The target was Ribonuclease U2.

Target sequence: CDIPQSTNCGGNVYSNDDINTAIQGALDDVANGDRPDNYPHQYYDEASEDITLCCGSGPWSEFPLVYNGPYYSSRDNYVSPGPDRVIYQTNTGEFCATVTHTGAASYDGFTQCS

Starting binder: SVFDFLVRRFGVPEANARLVERYLREAGYDLSAATDEEVREVMATPGGADAMRAAFHRAFADSPDQLSALIEKHEELRRLWR

Backbone model:
């Protein structure tokens, strides 16, 4: 679906441009053979987390959603991915959801950003 | 120990496992006497998970494809990188 004008991930508010930058950054990384700190990689949809993926069927990828992105981490300068992710359709780059570890039921779980 | 846990559970090469243990200690996590359960408890906290990812990234700086292969092979590591 269309990228929203904003999303609130556990108190971190990201703009349309932040989300688009994250998706484009992830697609650029793959095109260049890069995968900073193992991102992007496949998103596995866990039914118990109740995430609505507006893009429909997979495969899906997850990539860190950060301010002043795109997310990058290097051998010499590790950068934490933080708690927030954009989920996109792997083959098309279509926006699917924003999710966050903040407020999720477990440390590795996701809840949907609002 | 976290060294023994990493080698036994994930097949981390011994040299890399020593570096992970060292980098965790530098980050404030001394797991040299830790049981498997204690290591998992640390990994289950946001701070511990971040420290572990950072330690792996540094330890495999010269062999990032090897780290990627380990992560894909082991569900517990895949969850660490969600």
């Amino acid at each position: 679906c269309d990228i929203p004008q904003s999303t609130n991930c556990g108190g971190n508010v990201y703009s349309n441009d932040d989300i688009n930058t994250a998706i484009q950054g992830a697609l650029d990384d793959v095109a260049n053979g890069d995968r900073p700190d193992n991102y992007p990689h496949q998103y596995y949809d866990e039914a118990s987390e109740d995430i609505t993926l507006c893009c429909g069927s997979g495969p899906w990828s997850e990539f860190p959603l950060v301010y002043n992105g795109p997310y990058y981490s290097s051998r010499d300068n590790y950068v934490s991915p933080g708690p927030d992710r954009v989920i996109y359709q792997t083959n098309t780059g279509e926006f699917c959801a924003t999710v966050t570890h903040t407020g999720a039921a477990s440390y590795d779980g996701f809840t949907q950003c609002s | 120990s976290v060294f023994d846990f990493l080698v036994r559970r994930f097949g981390v090469p011994e040299a890399n496992a020593r570096l992970v243990e060292r980098y965790l200690r530098e980050a404030g996590y001394d797991l040299s006497a830790a049981t498997d359960e204690e290591v998992r408890e640390v990994m289950a906290t946001p701070g511990g998970a971040d420290a572990m990812r950072a330690a792996f990234h540094r330890a495999f700086a010269d062999s990032p494809d090897q780290l990627s292969a380990l992560i894909e092979k082991h569900e517990e590591l895949r969850r660490l990188w969600r």

All structures and outcomes here were computed predictions, with no binding measurements behind them.

## Step 1: Position 82

The change p.Arg82Phe was predicted to destabilize the complex severely. At the binder's C-terminus, Arg82 had formed salt bridges with target Glu46 and Glu49, hydrogen-bonded to the backbones of target Tyr44 and Asp108, and rested against Phe110. Its own backbone had bonded to target Tyr39, Arg85 and His101. With phenylalanine, the binder could not be placed reliably, plausibly because a nonpolar ring cannot satisfy this polar pocket. The starting sequence remained the working design.

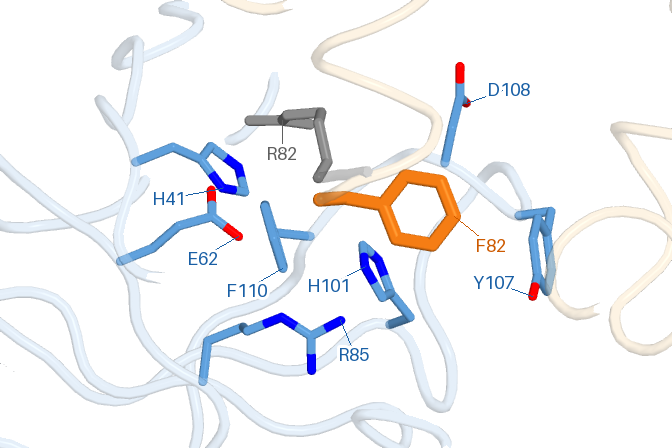
Binder p.Arg82Phe near target His41, Arg85, His101, Asp108 and Phe110, with the old side chain gray, the new one orange and target residues blue. Here and below, any dashes link polar atoms that lie close in one sampled model; the text follows the consensus of the predictions, so the two can differ.

## Step 2: Position 43

With p.Met43Ile, the modelled interface was essentially unchanged. Methionine in binder helix 3 had only grazed target Tyr107, and isoleucine did the same, suggesting that little depended on the difference in their shapes. Met43 stayed.

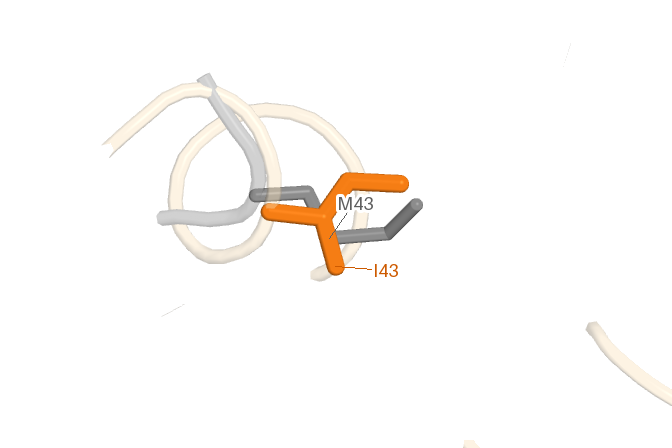
Binder p.Met43Ile, with no target residue close enough to be drawn.

## Step 3: Position 82

The modelled interface deteriorated with p.Arg82Lys. Lysine preserved the terminal side chain's positive charge and cost less than phenylalanine, but gave no dependable binding geometry. Charge alone therefore seemed insufficient, perhaps because lysine's amine could not reproduce arginine's hydrogen bonds to the target backbone. The change was dropped.

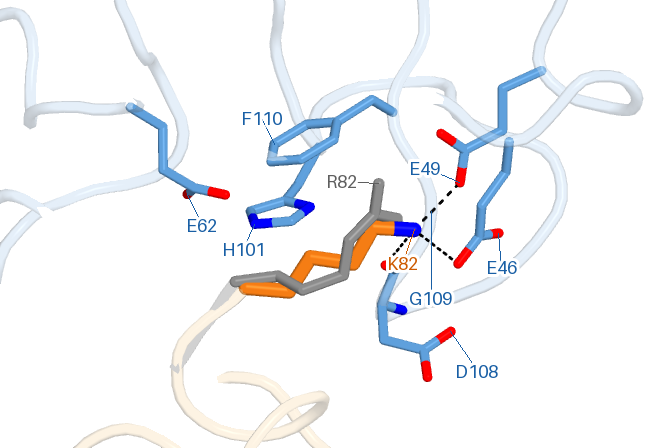
Binder p.Arg82Lys near target Glu46, Glu49, Asp108 and Phe110.

## Step 4: Position 53

The change p.Arg53Gln was predicted to stabilize the complex. In binder helix 4, arginine had only brushed target Tyr78 and Pro81. Glutamine hydrogen-bonded to target Asp37 and Tyr39 and sat against Pro81, so the shorter, neutral amide apparently fitted better. Binder His57 also gained a hydrogen bond to target Asp37, although contacts from binder His57, Ala61 and Arg82 to target Ser74, Arg75 and Tyr39, respectively, were lost. Gln53 entered the working design.

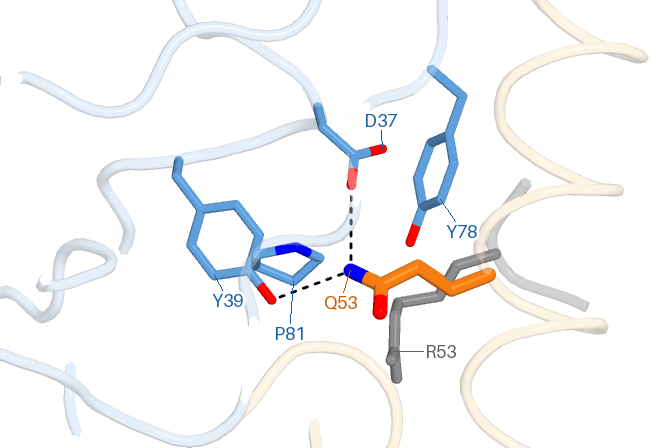
Binder p.Arg53Gln among target Asp37, Tyr39, Tyr78 and Pro81.

## Step 5: Positions 50 and 68

With p.Asp50Val + p.Ser68Tyr, the modelled interface deteriorated sharply. Binder Asp50 in helix 4 had hydrogen-bonded to target Tyr78 and Ser80, and binder Ser68 in helix 5 to target Arg35 and Asn38. The variant had no trustworthy placement. Valine's side chain cannot form hydrogen bonds and tyrosine is much bulkier than serine, so either could have contributed. Neither was kept.

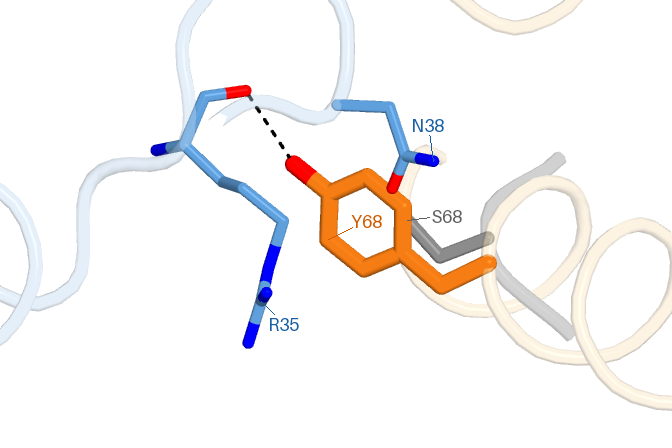
Binder p.Ser68Tyr beside target Arg35 and Asn38.

## Step 6: Positions 44, 68 and 82

Together, p.Ala44Arg + p.Ser68His + p.Arg82Asn improved the modelled interface. Arg44 in binder helix 3 lay against target Tyr107, which alanine had scarcely reached. Binder His68 kept the hydrogen bond to target Asn38 and replaced the one to Arg35 with packing.

Binder Asn82 gave up the salt bridge to target Glu49 but retained the bond to the Asp108 backbone, the contact with Phe110, and its own backbone bonds to Arg85 and His101. Alongside the phenylalanine and lysine results, this suggested that hydrogen-bond geometry mattered more here than charge. Elsewhere, binder Trp81 gained a hydrogen bond to target Asp37 as binder His57 lost its own. All three changes were carried forward, though none could be credited individually.

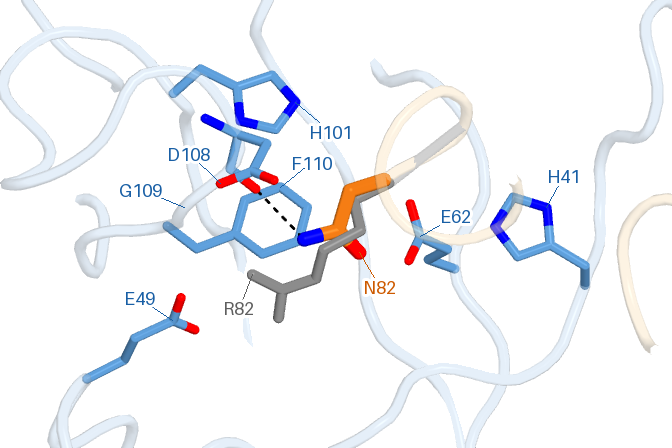
Binder p.Arg82Asn near target Glu49, His101, Asp108 and Phe110.

## Step 7: Positions 53, 68 and 79

The combination p.Gln53Phe + p.His68Asp + p.Arg79Lys was predicted to destabilize the complex greatly. No reliable arrangement emerged, so any explanation rested on the earlier contacts. Phenylalanine removed the amide that had bonded to target Asp37 and Tyr39, and aspartate removed the ring lying against target Arg35. Lysine in binder helix 6 kept the charge but may have altered the salt bridge to target Asp108. The effects could not be separated, and the set was discarded.

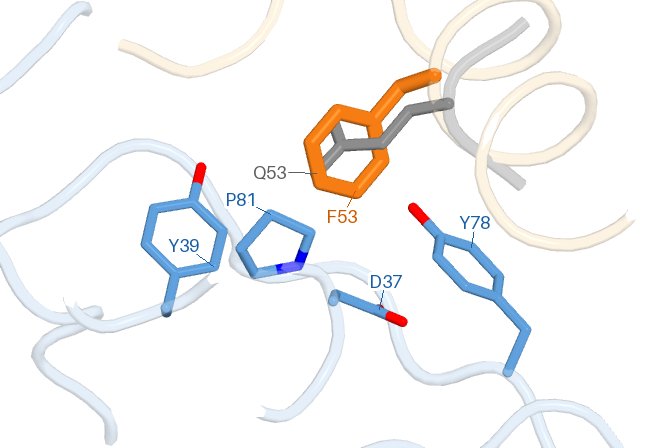
Binder p.Gln53Phe among target Asp37, Tyr39, Tyr78 and Pro81.

## Step 8: Position 19

The modelled interface improved with p.Leu19Glu. Neither residue at this site in binder helix 2 made lasting contact with the target. Binder Arg79 gained a hydrogen bond to the backbone of target Asp108, but the contacts did not explain how position 19 exerted its effect. Glu19 joined the working design.

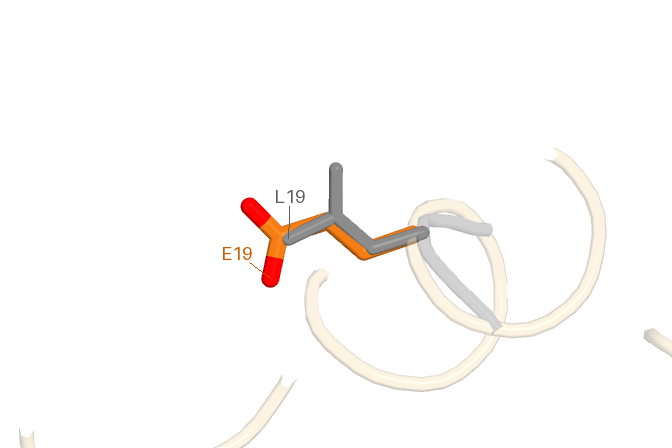
Binder p.Leu19Glu, with no target residue near enough to show.

## Step 9: Position 61

The change p.Ala61Gln was predicted to destabilize the complex. This binder loop residue leaned on target Arg75 both before and after, so the contacts offered no clear cause. A longer, flexible side chain may have been costlier to hold in place without adding a hydrogen bond. Ala61 was retained.

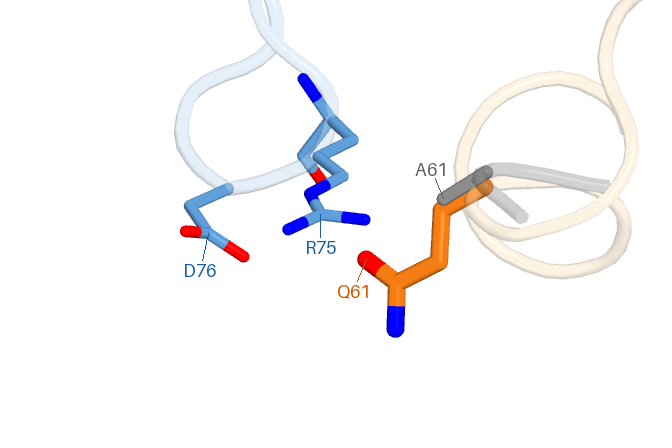
Binder p.Ala61Gln beside target Arg75 and Asp76.

## Step 10: Position 50

With p.Asp50Tyr, the modelled interface deteriorated badly. The new ring touched target Tyr78 and Ser80 but made neither of aspartate's hydrogen bonds to them. Binder Gln53 switched a hydrogen bond from target Asp37 to Tyr78, and binder Arg79 lost its bond to the target Asp108 backbone. Packing appeared to be a poor substitute for the compact carboxylate's bonds to the target hydroxyls. Asp50 stayed.

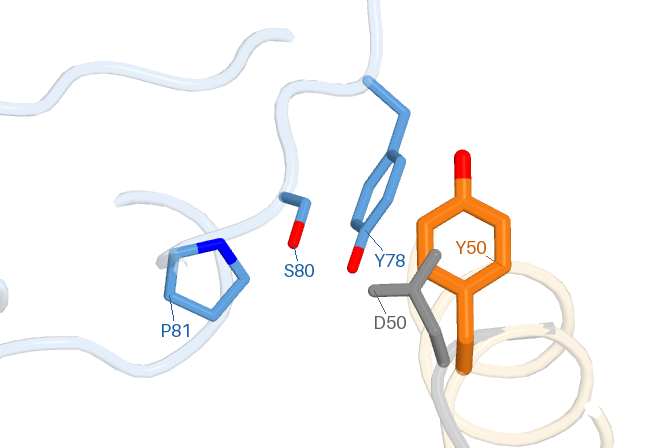
Binder p.Asp50Tyr near target Tyr78, Ser80 and Pro81.

## Step 11: Positions 54, 61 and 79

The set p.Ala54Ile + p.Ala61Thr + p.Arg79Gln was predicted to destabilize the complex strongly. The binder's position on the target became uncertain. Its Ala54 in helix 4 and Ala61 in the loop had fitted against target Tyr78 and Arg75, respectively, where branched side chains might have been crowded. Neutral Gln79 could not preserve the salt bridge to target Asp108. No single cause was isolated, and the working design stood.

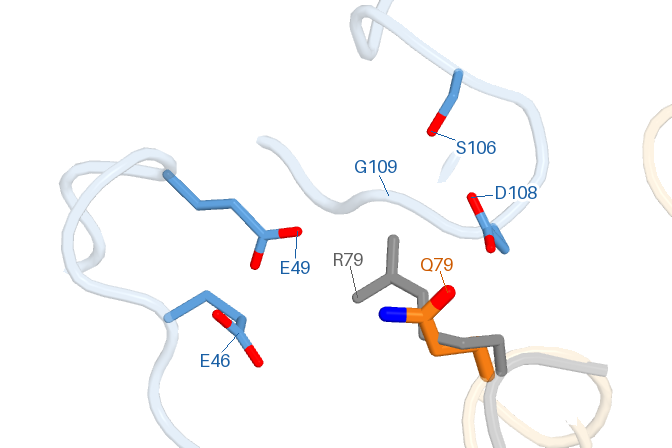
Binder p.Arg79Gln near target Glu46, Glu49, Ser106 and Asp108.

## Step 12: Position 57

The change p.His57Val improved the modelled interface. Histidine in binder helix 4 had contacted target Asp37, Ser73 and Tyr78, with hydrogen bonds to Ser73 and the Ser74 backbone. Valine kept only the packing against Asp37.

Binder Arg58 now reached target Arg75, while binder Gln53 bonded to target Tyr78 instead of Asp37 and Tyr39. Binder Arg79 lost its bond to the target Asp108 backbone. The smaller side chain may have let helix 4 settle differently, but the contacts alone did not account for the gain. Val57 was adopted.

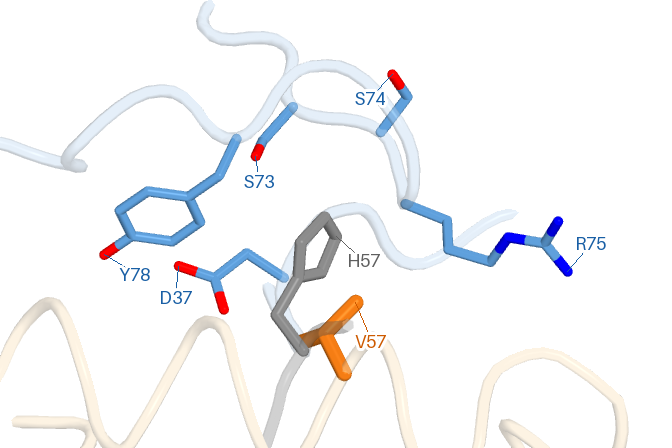
Binder p.His57Val among target Asp37, Ser73, Ser74, Arg75 and Tyr78.

## Step 13: Positions 16 and 49

The pair p.Asn16Ala + p.Ala49Arg was predicted to stabilize the complex. Position 16 in binder helix 2 had no persistent target contact in either form. In helix 4, Ala49 had none either, while Arg49 came close to target Arg85, a pairing of like charges that would ordinarily repel. The contacts thus left the result unexplained, though alanine's preference for helices might have helped at position 16. Both changes were kept, with their shares unknown.

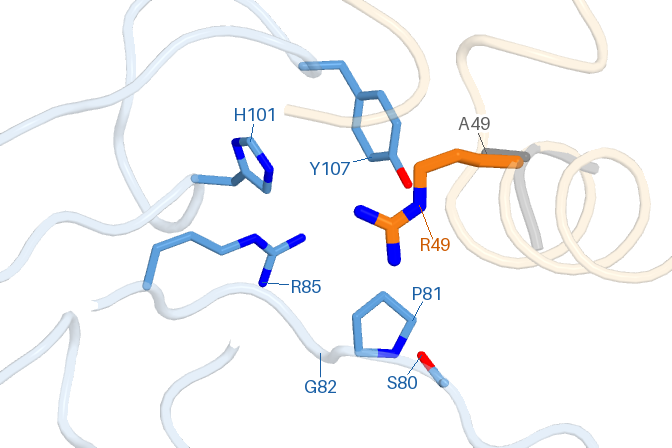
Binder p.Ala49Arg near target Pro81, Arg85, His101 and Tyr107.

## Step 14: Position 39

The modelled interface held about level with p.Val39Ile. Neither side chain in binder helix 3 engaged the target consistently, which probably explained why the added carbon mattered little. The working design kept Val39.

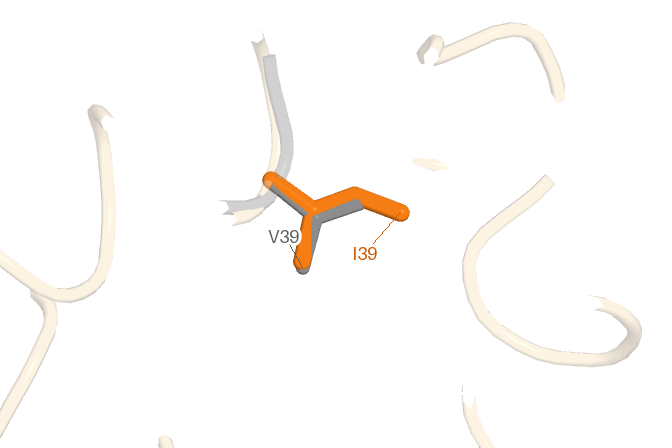
Binder p.Val39Ile, with no target residue within drawing range.

## Step 15: Positions 39 and 75

Combining p.Val39Ile + p.Glu75Pro left the predicted stability of the complex about the same. Position 39 again made no lasting contact. In binder helix 6, proline removed a negative charge near target Glu46 and found no steady partner. Any relief of repulsion may have been offset by proline's tendency to disturb helices. Neither change was taken forward.

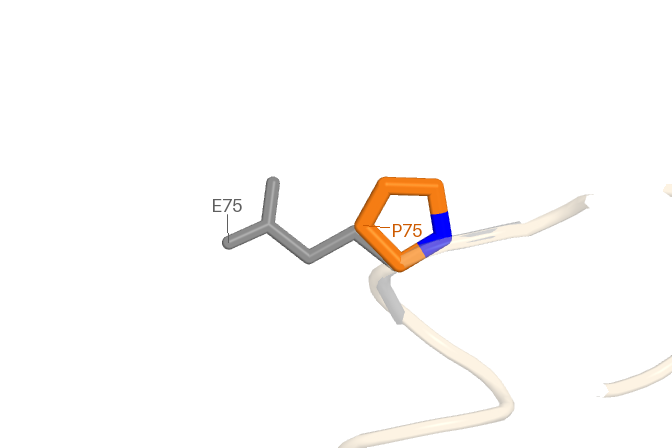
Binder p.Glu75Pro, with no target residue close enough to appear.

## Step 16: Position 50

With p.Asp50Met, the modelled interface deteriorated. Methionine still lay against target Tyr78 but lacked the hydrogen bonds to Tyr78 and Ser80. Binder Arg49 gained packing and a hydrogen bond with target His101, while binder Gln53 and Arg58 lost their hold on target Tyr78 and Arg75, respectively. As with tyrosine, losing the carboxylate's bonds was a likely cause. Asp50 was retained.

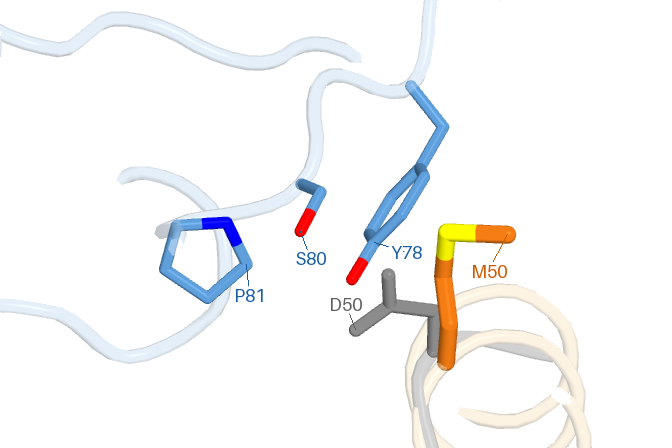
Binder p.Asp50Met near target Tyr78, Ser80 and Pro81.

## The resulting design

The best design overall came from step 13, and its modelled interface was confidently predicted and greatly improved over the start. It carried p.Asn16Ala + p.Leu19Glu + p.Ala44Arg + p.Ala49Arg + p.Arg53Gln + p.His57Val + p.Ser68His + p.Arg82Asn.

Final binder: SVFDFLVRRFGVPEAAAREVERYLREAGYDLSAATDEEVREVMRTPGGRDAMQAAFVRAFADSPDQLHALIEKHEELRRLWN

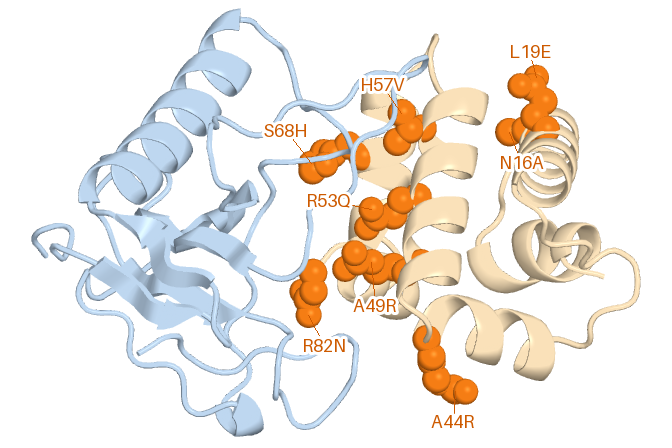
The whole final complex, with the target pale blue, the binder pale orange and side chains that differ from the start as orange spheres.

## What the predictions favored

Along binder helix 4, the predictions favored well-placed polar groups flanked by compact side chains. Asp50 bonded to target Tyr78 and Ser80, and every variant replacing it fared worse. Glutamine was preferred to arginine at binder position 53, and valine to histidine at 57. Alanine beat glutamine at 61 and remained at 54, although the latter was changed only in combination. In helix 5, binder His68 met target Arg35 and Asn38, with binder Ile71 also resting on Asn38.

At the binder's C-terminal end, the favored designs kept Arg79 paired with target Asp108. Binder Trp81, never varied, supplied a large ring and hydrogen bonds across target Asp37, Asn38, Tyr39 and His41. Position 82 appeared to need a side chain able to bond to the target Asp108 backbone, as arginine and asparagine did, while its own backbone engaged target Arg85 and His101.

The predictions argued against hydrophobic or aromatic replacements at binder position 50, glutamine at 61, and phenylalanine or lysine at 82. Less certainly, because the changes came in groups, they also disfavored phenylalanine at 53, branched residues at 54 and 61, tyrosine or aspartate at 68, and giving up Arg79.